# Substitutions in a minibinder against a Streptomyces ATP-binding protein

The target is an ATP-binding protein from Streptomyces.

Target sequence: MDTAIASTARPRTVHHLLPSGPRAAGEARRSAARTLALHPVRCPQETACDILLIASELATNAVRHALPPYALTISLDRGRAGICVSDGSLSLPRRGDGHGPDATRGRGLQIVRALGADLFVSRSPRGKQVIAVITWRDP

Starting binder: MTEEERFREEVRVNIFMNGPEAELEQLEAELASSGVSEEWREIIREVIEELRTLVEEEARRRLGL

Co-folded model of the target and the binder:
């Protein structure tokens, strides 16, 4: 299997399906906490808390504005993390779903930016991905 | 989510986290590995091709980031 070789050379990545509705945020937070506990990434406690909050806010945004299925992907590397929530929304944003009034003025995405994360939106044949990248100084 | 779908999402996240050239280097190293099945070699080649295309599209859209 090539996954073990890739894991040696690649950032550690964890995937988790998220439920619809209000439980999604809690599941995202718990998955992020487990990911950080299992992978010895050297980050400040404040940064770890920020990662959990980002996962929660991205999950909330997805279930409020997008179609299932929802999934969380967290990738950890030295000095940076990628937190991605994907959904099944295939339609083009008519109101700017990534930057529209409801999506960009939501407290969740404003909070993510305020924590210092860069936000990206990507599309694939399966749907939409909202990706937050947070960096910190590697101690 | 299938294993292939997980892998493709991992690549996408890593592109934004570390940049496309770093991810391409990792994928090429994995492809050169002797432990990779024929099925997975084809998947990795497809992802490499898609990544090269994405790099070209991103270069055209870059506005000085």
């Amino acid at each position: 299997m090539d996954t073990a070789i890739a894991s040696t050379a690649r950032p550690r990545t964890v995937h988790h399906l998220l439920p619809s509705g209000p439980r999604a945020a809690g599941e995202a937070r718990r998955s992020a906490a487990r990911t950080l506990a299992l992978h010895p990434v050297r980050c400040p406690q404040e940064t770890a808390c920020d990662i959990l909050l980002i996962a929660s806010e991205l999950a909330t945004n997805a279930v409020r504005h997008a179609l299932p299925p929802y999934a969380l992907t967290i990738s950890l590397d030295r000095g940076r993390a990628g937190i991605c929530v994907s959904d099944g929304s295939l339609s083009l944003p008519r109101r700017g779903d990534g930057h529209g009034p409801d999506a960009t003025r939501g407290r969740g995405l404003q909070i993510v930016r305020a924590l210092g994360a860069d936000l990206f939106v990507s599309r694939s044949p399966r749907g939409k991905q909202v990706i937050a990248v947070i960096t910190w100084r590697d101690p | 989510m299938t294993e292939e779908e997980r892998f493709r999402e991992e690549v996408r996240v890593n592109i934004f986290m570390n940049g496309p050239e770093a991810e391409l280097e990792q994928l090429e190293a994995e492809l050169a590995s002797s432990g990779v099945s024929e099925e997975w070699r084809e998947i990795i080649r497809e992802v490499i091709e898609e990544l090269r295309t994405l790099v070209e599209e991103e270069a055209r859209r870059r506005l000085g980031l």

Nothing here was measured; every structure and every effect on binding is a model's prediction.

## Asn18→Trp and Glu23→Trp

This pair has essentially no predicted effect on binding. The binder docks differently: position 18, in helix 1, trades a hydrogen bond to target Asp77 for packing against His15, Thr73, Cys84 and Gln129. Position 23, in helix 2, leaves its salt bridge with target Arg10 for Ser122. The starting design remains the parent.

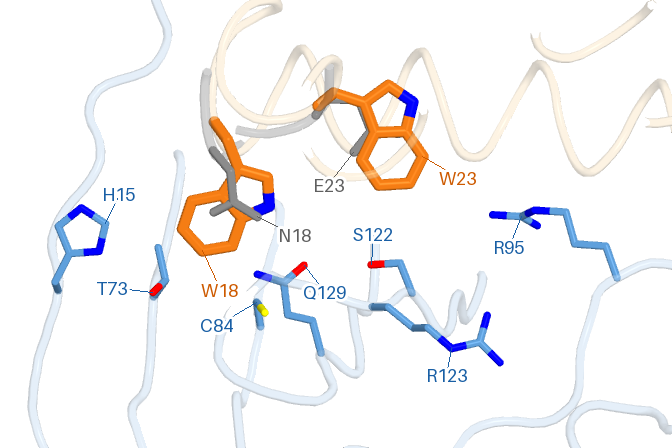
Asn18→Trp and Glu23→Trp near target His15, Thr73, Cys84 and Ser122, with the old binder laid onto the new pose (old side chains gray, new orange, target blue). Only one of the repeated predictions is pictured each time, with dashes for its possible hydrogen bonds; the text counts only contacts that most of the models share.

## Arg6→Lys and Glu25→Arg

In silico, these substitutions look like an upgrade. Lys6 still lies against target His15 but drops arginine's backbone hydrogen bond, while position 25 has no lasting target contact either way. The contacts do not explain the gain. Both substitutions are carried forward.

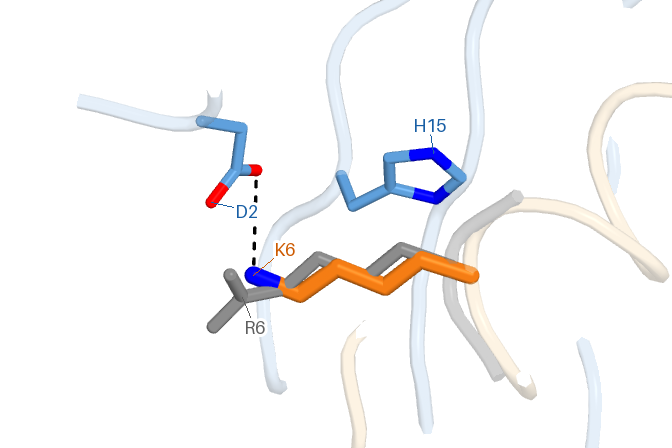
Arg6→Lys beside target Asp2 and His15.

## Met17→Tyr and Gln26→Phe

For this binder, the pair is predicted to hinder binding severely, and it is dropped. The variant cannot be placed reliably. In the parent, Met17 nestles among target Pro11, Ser75, Arg80 and Ala81, and Gln26 touches Ala9 and Arg10. A rigid ring may not fit where flexible methionine does, though either substitution could be responsible.

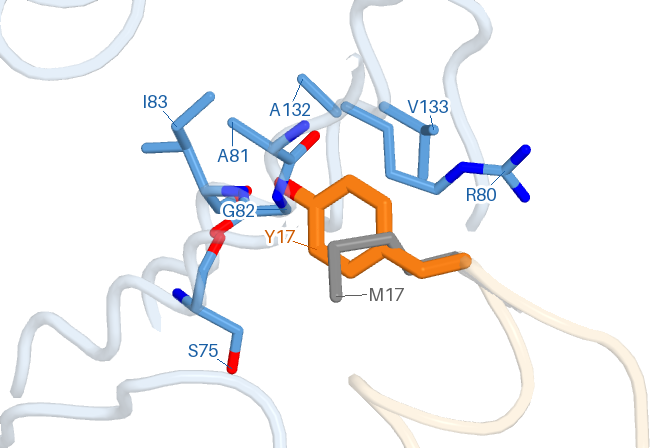
Met17→Tyr laid onto the parent's pose, near target Ser75, Arg80, Ala81 and Gly82.

## Phe7→Tyr, Asn18→Pro and Glu30→Leu

This variant is predicted to engage the target far less strongly than the parent, which stays. Its docking is uncertain. The parent's Phe7 touches target Ile5, Asn18 hydrogen-bonds to Arg80, and Glu30 pairs with Arg10. Proline, lacking a backbone NH, could distort helix 1, but this trial cannot single it out.

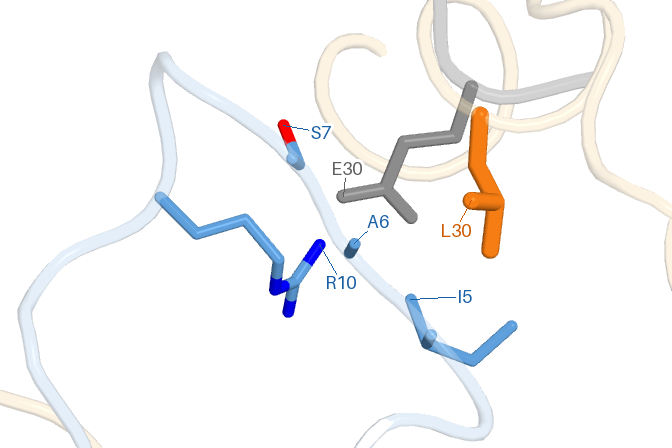
Glu30→Leu laid onto the parent's pose, near target Ile5 and Arg10.

## Glu5→Gln, Glu10→Ala and Val13→Phe

Against the parent, this variant loses heavily on predicted affinity and is set aside. No dependable binding mode emerges. It removes the charges that pair binder Glu5 with target Arg126 and binder Glu10 with target Arg10. It also puts a large ring where Val13 fits against target Thr73, Gly82 and Cys84, plausibly crowding those strands.

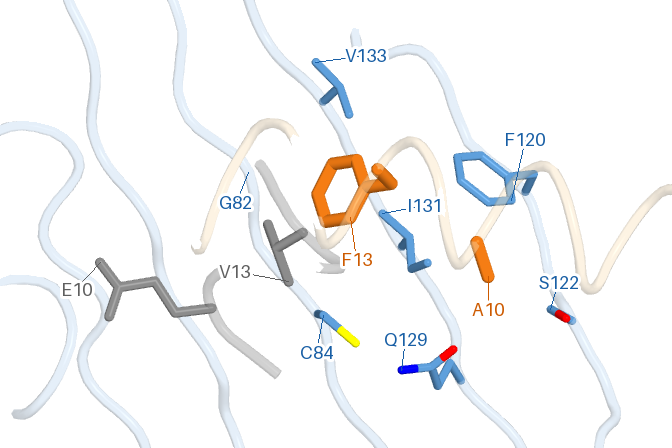
Val13→Phe and Glu10→Ala, with target Gly82, Cys84, Phe120 and Ile131.

## Glu9→Lys and Phe16→Val

With these substitutions the binder is likely looser than the parent, and neither is kept. Its placement is unresolved. Lysine reverses the charge next to target Thr73, and valine may be too short to reach the Phe120, Ser122 and Ile131 surface that Phe16 covers.

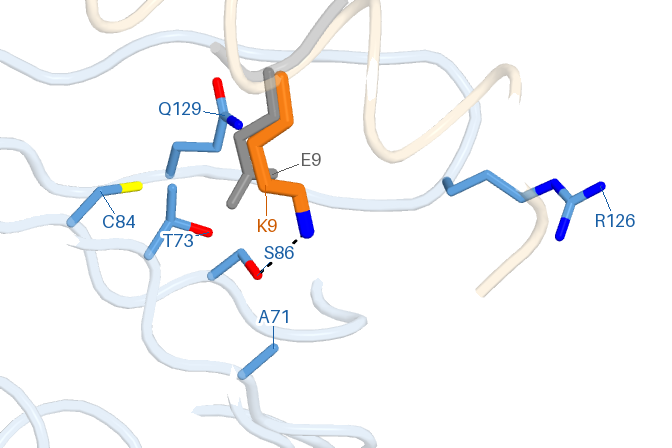
Glu9→Lys near target Thr73, Ser86 and Arg126.

## Phe16→His

Phe16→His improves predicted binding. Histidine keeps contact with target Phe120 and Ile131 and lets go of Ser122, while binder Met17 gains contact with target Gly82. The smaller, more polar ring may let helix 1 settle better against the strands. This variant becomes the parent.

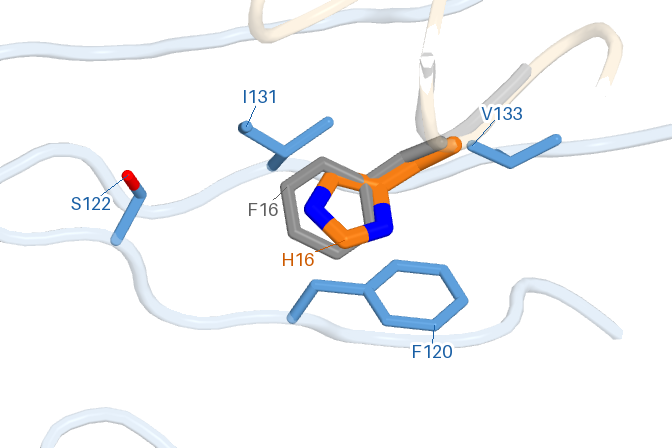
Phe16→His beside target Phe120, Ser122 and Ile131.

## Glu9→Asn, Arg12→Tyr and Met17→Trp

Computationally, this combination looks like a major downgrade, so the parent stands. The model finds no convincing arrangement. The parent's Glu9 touches target Thr73 and hydrogen-bonds to Ser86, and Arg12 rests on Gln129. Tryptophan may overfill the site around target Gly82 that holds Met17, although the other substitutions could contribute.

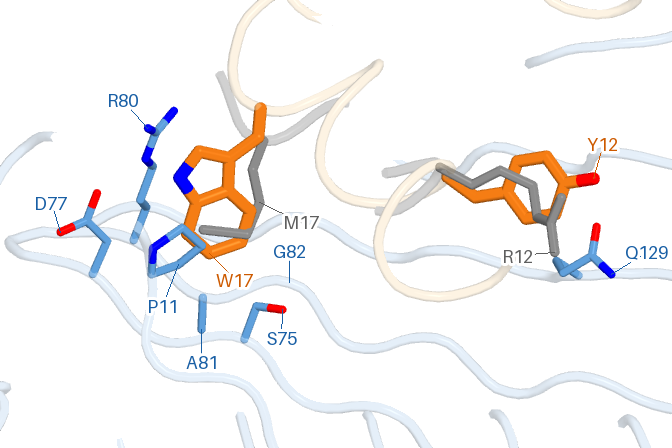
Met17→Trp and Arg12→Tyr, with target Pro11, Arg80, Gly82 and Gln129.

## Glu5→Arg, Lys6→Ser and Val13→Ser

These substitutions are expected to hinder binding greatly and are discarded. The binder's position becomes uncertain. Arg5 would put a positive charge where glutamate pairs with target Arg126. The serines would offer less surface to target His15 at position 6, and to Gly82 and Cys84 at position 13.

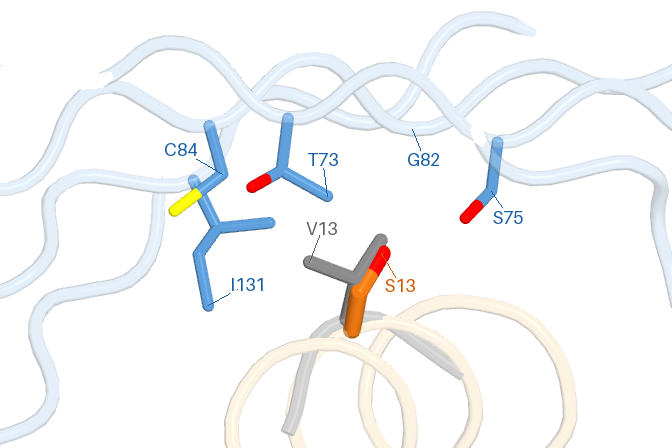
Val13→Ser laid onto the parent's pose, near target Thr73, Gly82 and Cys84.

## Glu23→Asp

The Glu23→Asp variant is predicted to engage the target about as strongly as the parent, which is retained. The shorter acid loses its salt bridge to target Arg10, and binder Glu30 stops packing against that arginine. Binder Asn18 gains a hydrogen bond to target Asp77, which may compensate.

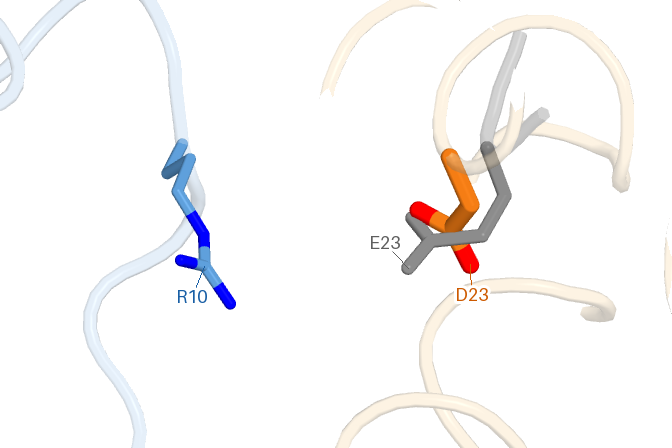
Glu23→Asp with target Arg10.

## Glu9→Ile and Leu31→Ala

Against the parent, this variant wins on predicted affinity. Ile9 gives up the hydrogen bond to target Ser86 but stays against Thr73, whose methyl group may suit a nonpolar neighbor. Binder Met1 gains contact with target His15 and binder Val13 with Ile131, while Arg12 eases off Gln129. Position 31 stays off the interface, but could act through the fold. Both substitutions join the parent.

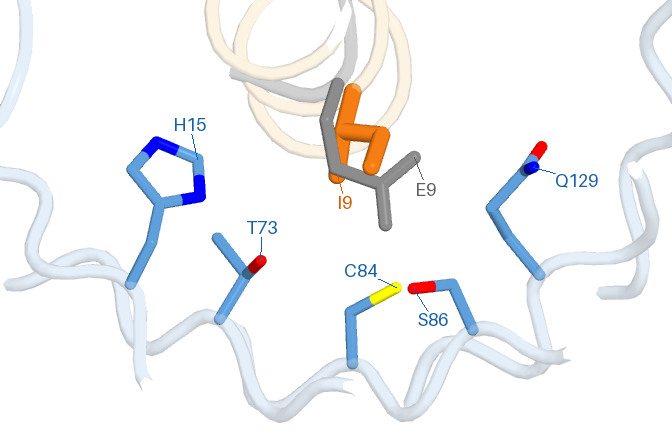
Glu9→Ile among target His15, Thr73, Cys84, Ser86 and Gln129.

## Phe7→Leu

With Phe7→Leu, predicted binding is on par with the parent, and Phe7 stays. The ring only grazes target Arg10, so little is presumably lost when leucine makes no steady contact. Binder Asn14 gains a hydrogen bond to target Ser75, while binder Glu30 loses its salt bridge to Arg10.

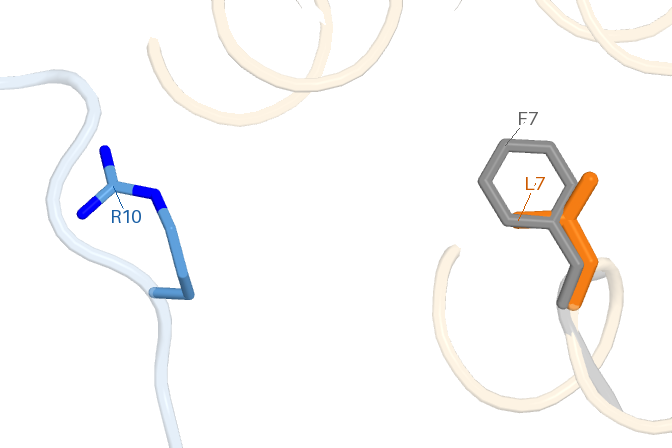
Phe7→Leu with target Arg10.

## Arg12→Gln, Glu30→Leu and Glu49→Arg

Together these strengthen predicted binding. Arg12 merely brushes target Ser122, Gln129 and Ile131, whereas Gln12 sits against Ser122 and hydrogen-bonds to it. That is a plausible, though not isolated, source of the gain. Leu30 gives up the salt bridge to target Arg10, and position 49, in helix 3, remains out of contact. All three are carried forward.

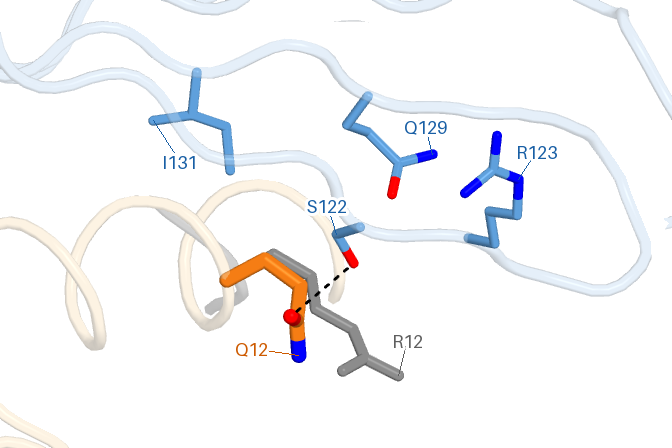
Arg12→Gln beside target Ser122, Gln129 and Ile131.

## Asn18→Tyr

In silico, Asn18→Tyr looks like a wash. Asparagine only skims target Pro11, Asp77 and Arg80; tyrosine lies against them and hydrogen-bonds to Asp77. The added contact brings no evident benefit, and the parent is unchanged.

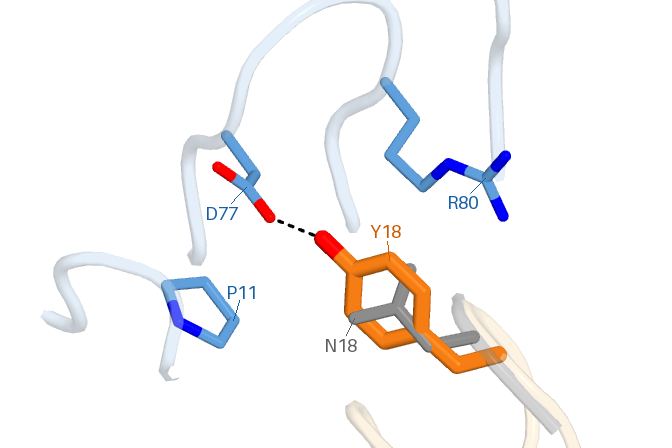
Asn18→Tyr beside target Pro11, Asp77 and Arg80.

## Ile44→Thr and Val55→Ile

For this binder, the pair is predicted to be about binding-neutral. Both positions lie in helix 3 without lasting target contact before or after, which probably explains the indifference. Neither is kept.

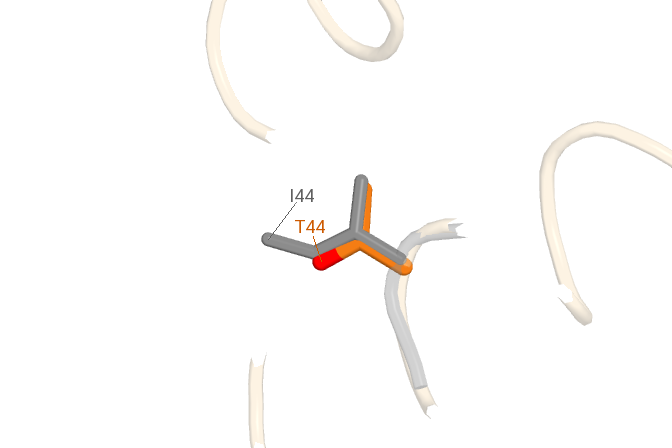
Ile44→Thr, with no target residue close enough to draw.

## Glu10→Asp, Met17→Tyr and Leu30→Phe

This variant is predicted to engage the target much more weakly than the parent, and is not adopted. It has no trustworthy docking. Asp10 shortens the acid that reaches target Arg10, and tyrosine again replaces Met17, whose site now includes target Val133. The parent's Leu30 is off the interface. Every variant with a ring at 17 fares badly, though always alongside other substitutions.

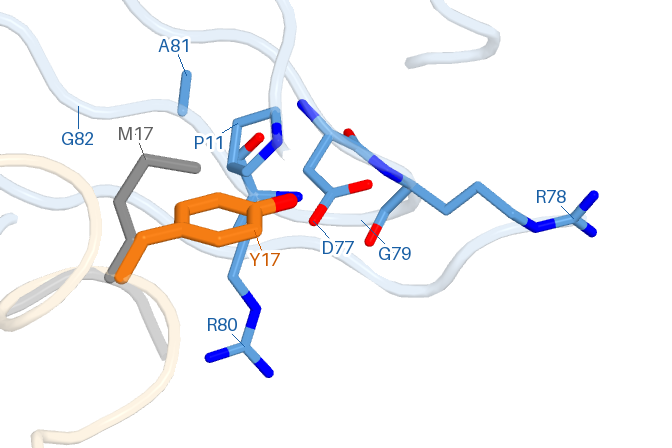
Met17→Tyr laid onto the parent's pose, near target Pro11, Asp77, Arg80 and Gly82.

## The resulting design

The best design carries Arg6→Lys, Glu9→Ile, Arg12→Gln, Phe16→His, Glu25→Arg, Glu30→Leu, Leu31→Ala and Glu49→Arg. It is predicted to bind far better than the starting binder, with a confidently modelled interface.

Final binder: MTEEEKFRIEVQVNIHMNGPEAELRQLEALAASSGVSEEWREIIREVIRELRTLVEEEARRRLGL

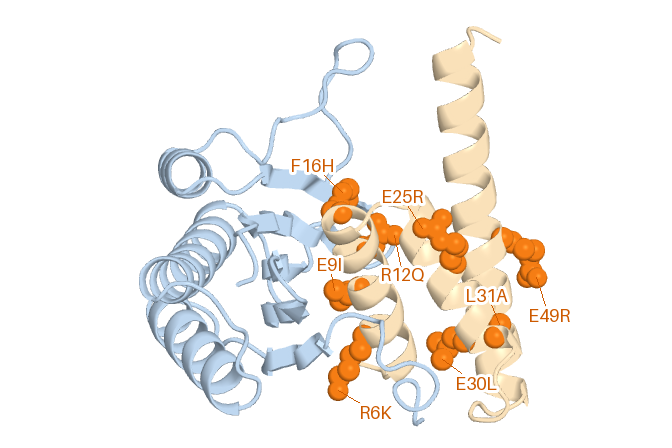
The final complex, target pale blue and binder pale orange, with side chains that differ from the start as orange spheres.

## What this target wants from a binder

The predictions favor helix 1 lying across the target's strands, with modestly sized nonpolar side chains at its center: Ile9 on target Thr73 and Gln129, Val13 on Gly82, Cys84 and Ile131, and flexible Met17 between Pro11, Ser75, Arg80–Gly82 and Val133. Alongside, they favor binder Gln12 hydrogen-bonding to target Ser122, Lys6 against His15, and His16 against Phe120. His16 is the only gain shown by a lone substitution.

The target's loop arginines are met by acids: binder Glu5 pairs with Arg126, and binder Glu10 and Glu23 with Arg10. The salt bridges from binder positions 23 and 30 appear dispensable, and extra contact at 18 brings no predicted gain.

The predictions argue against rings at binder positions 13 or 17, serine at 13, proline at 18, and replacing Glu5 or Glu10. Each warning comes from combined substitutions, so it marks a suspect rather than an established cause.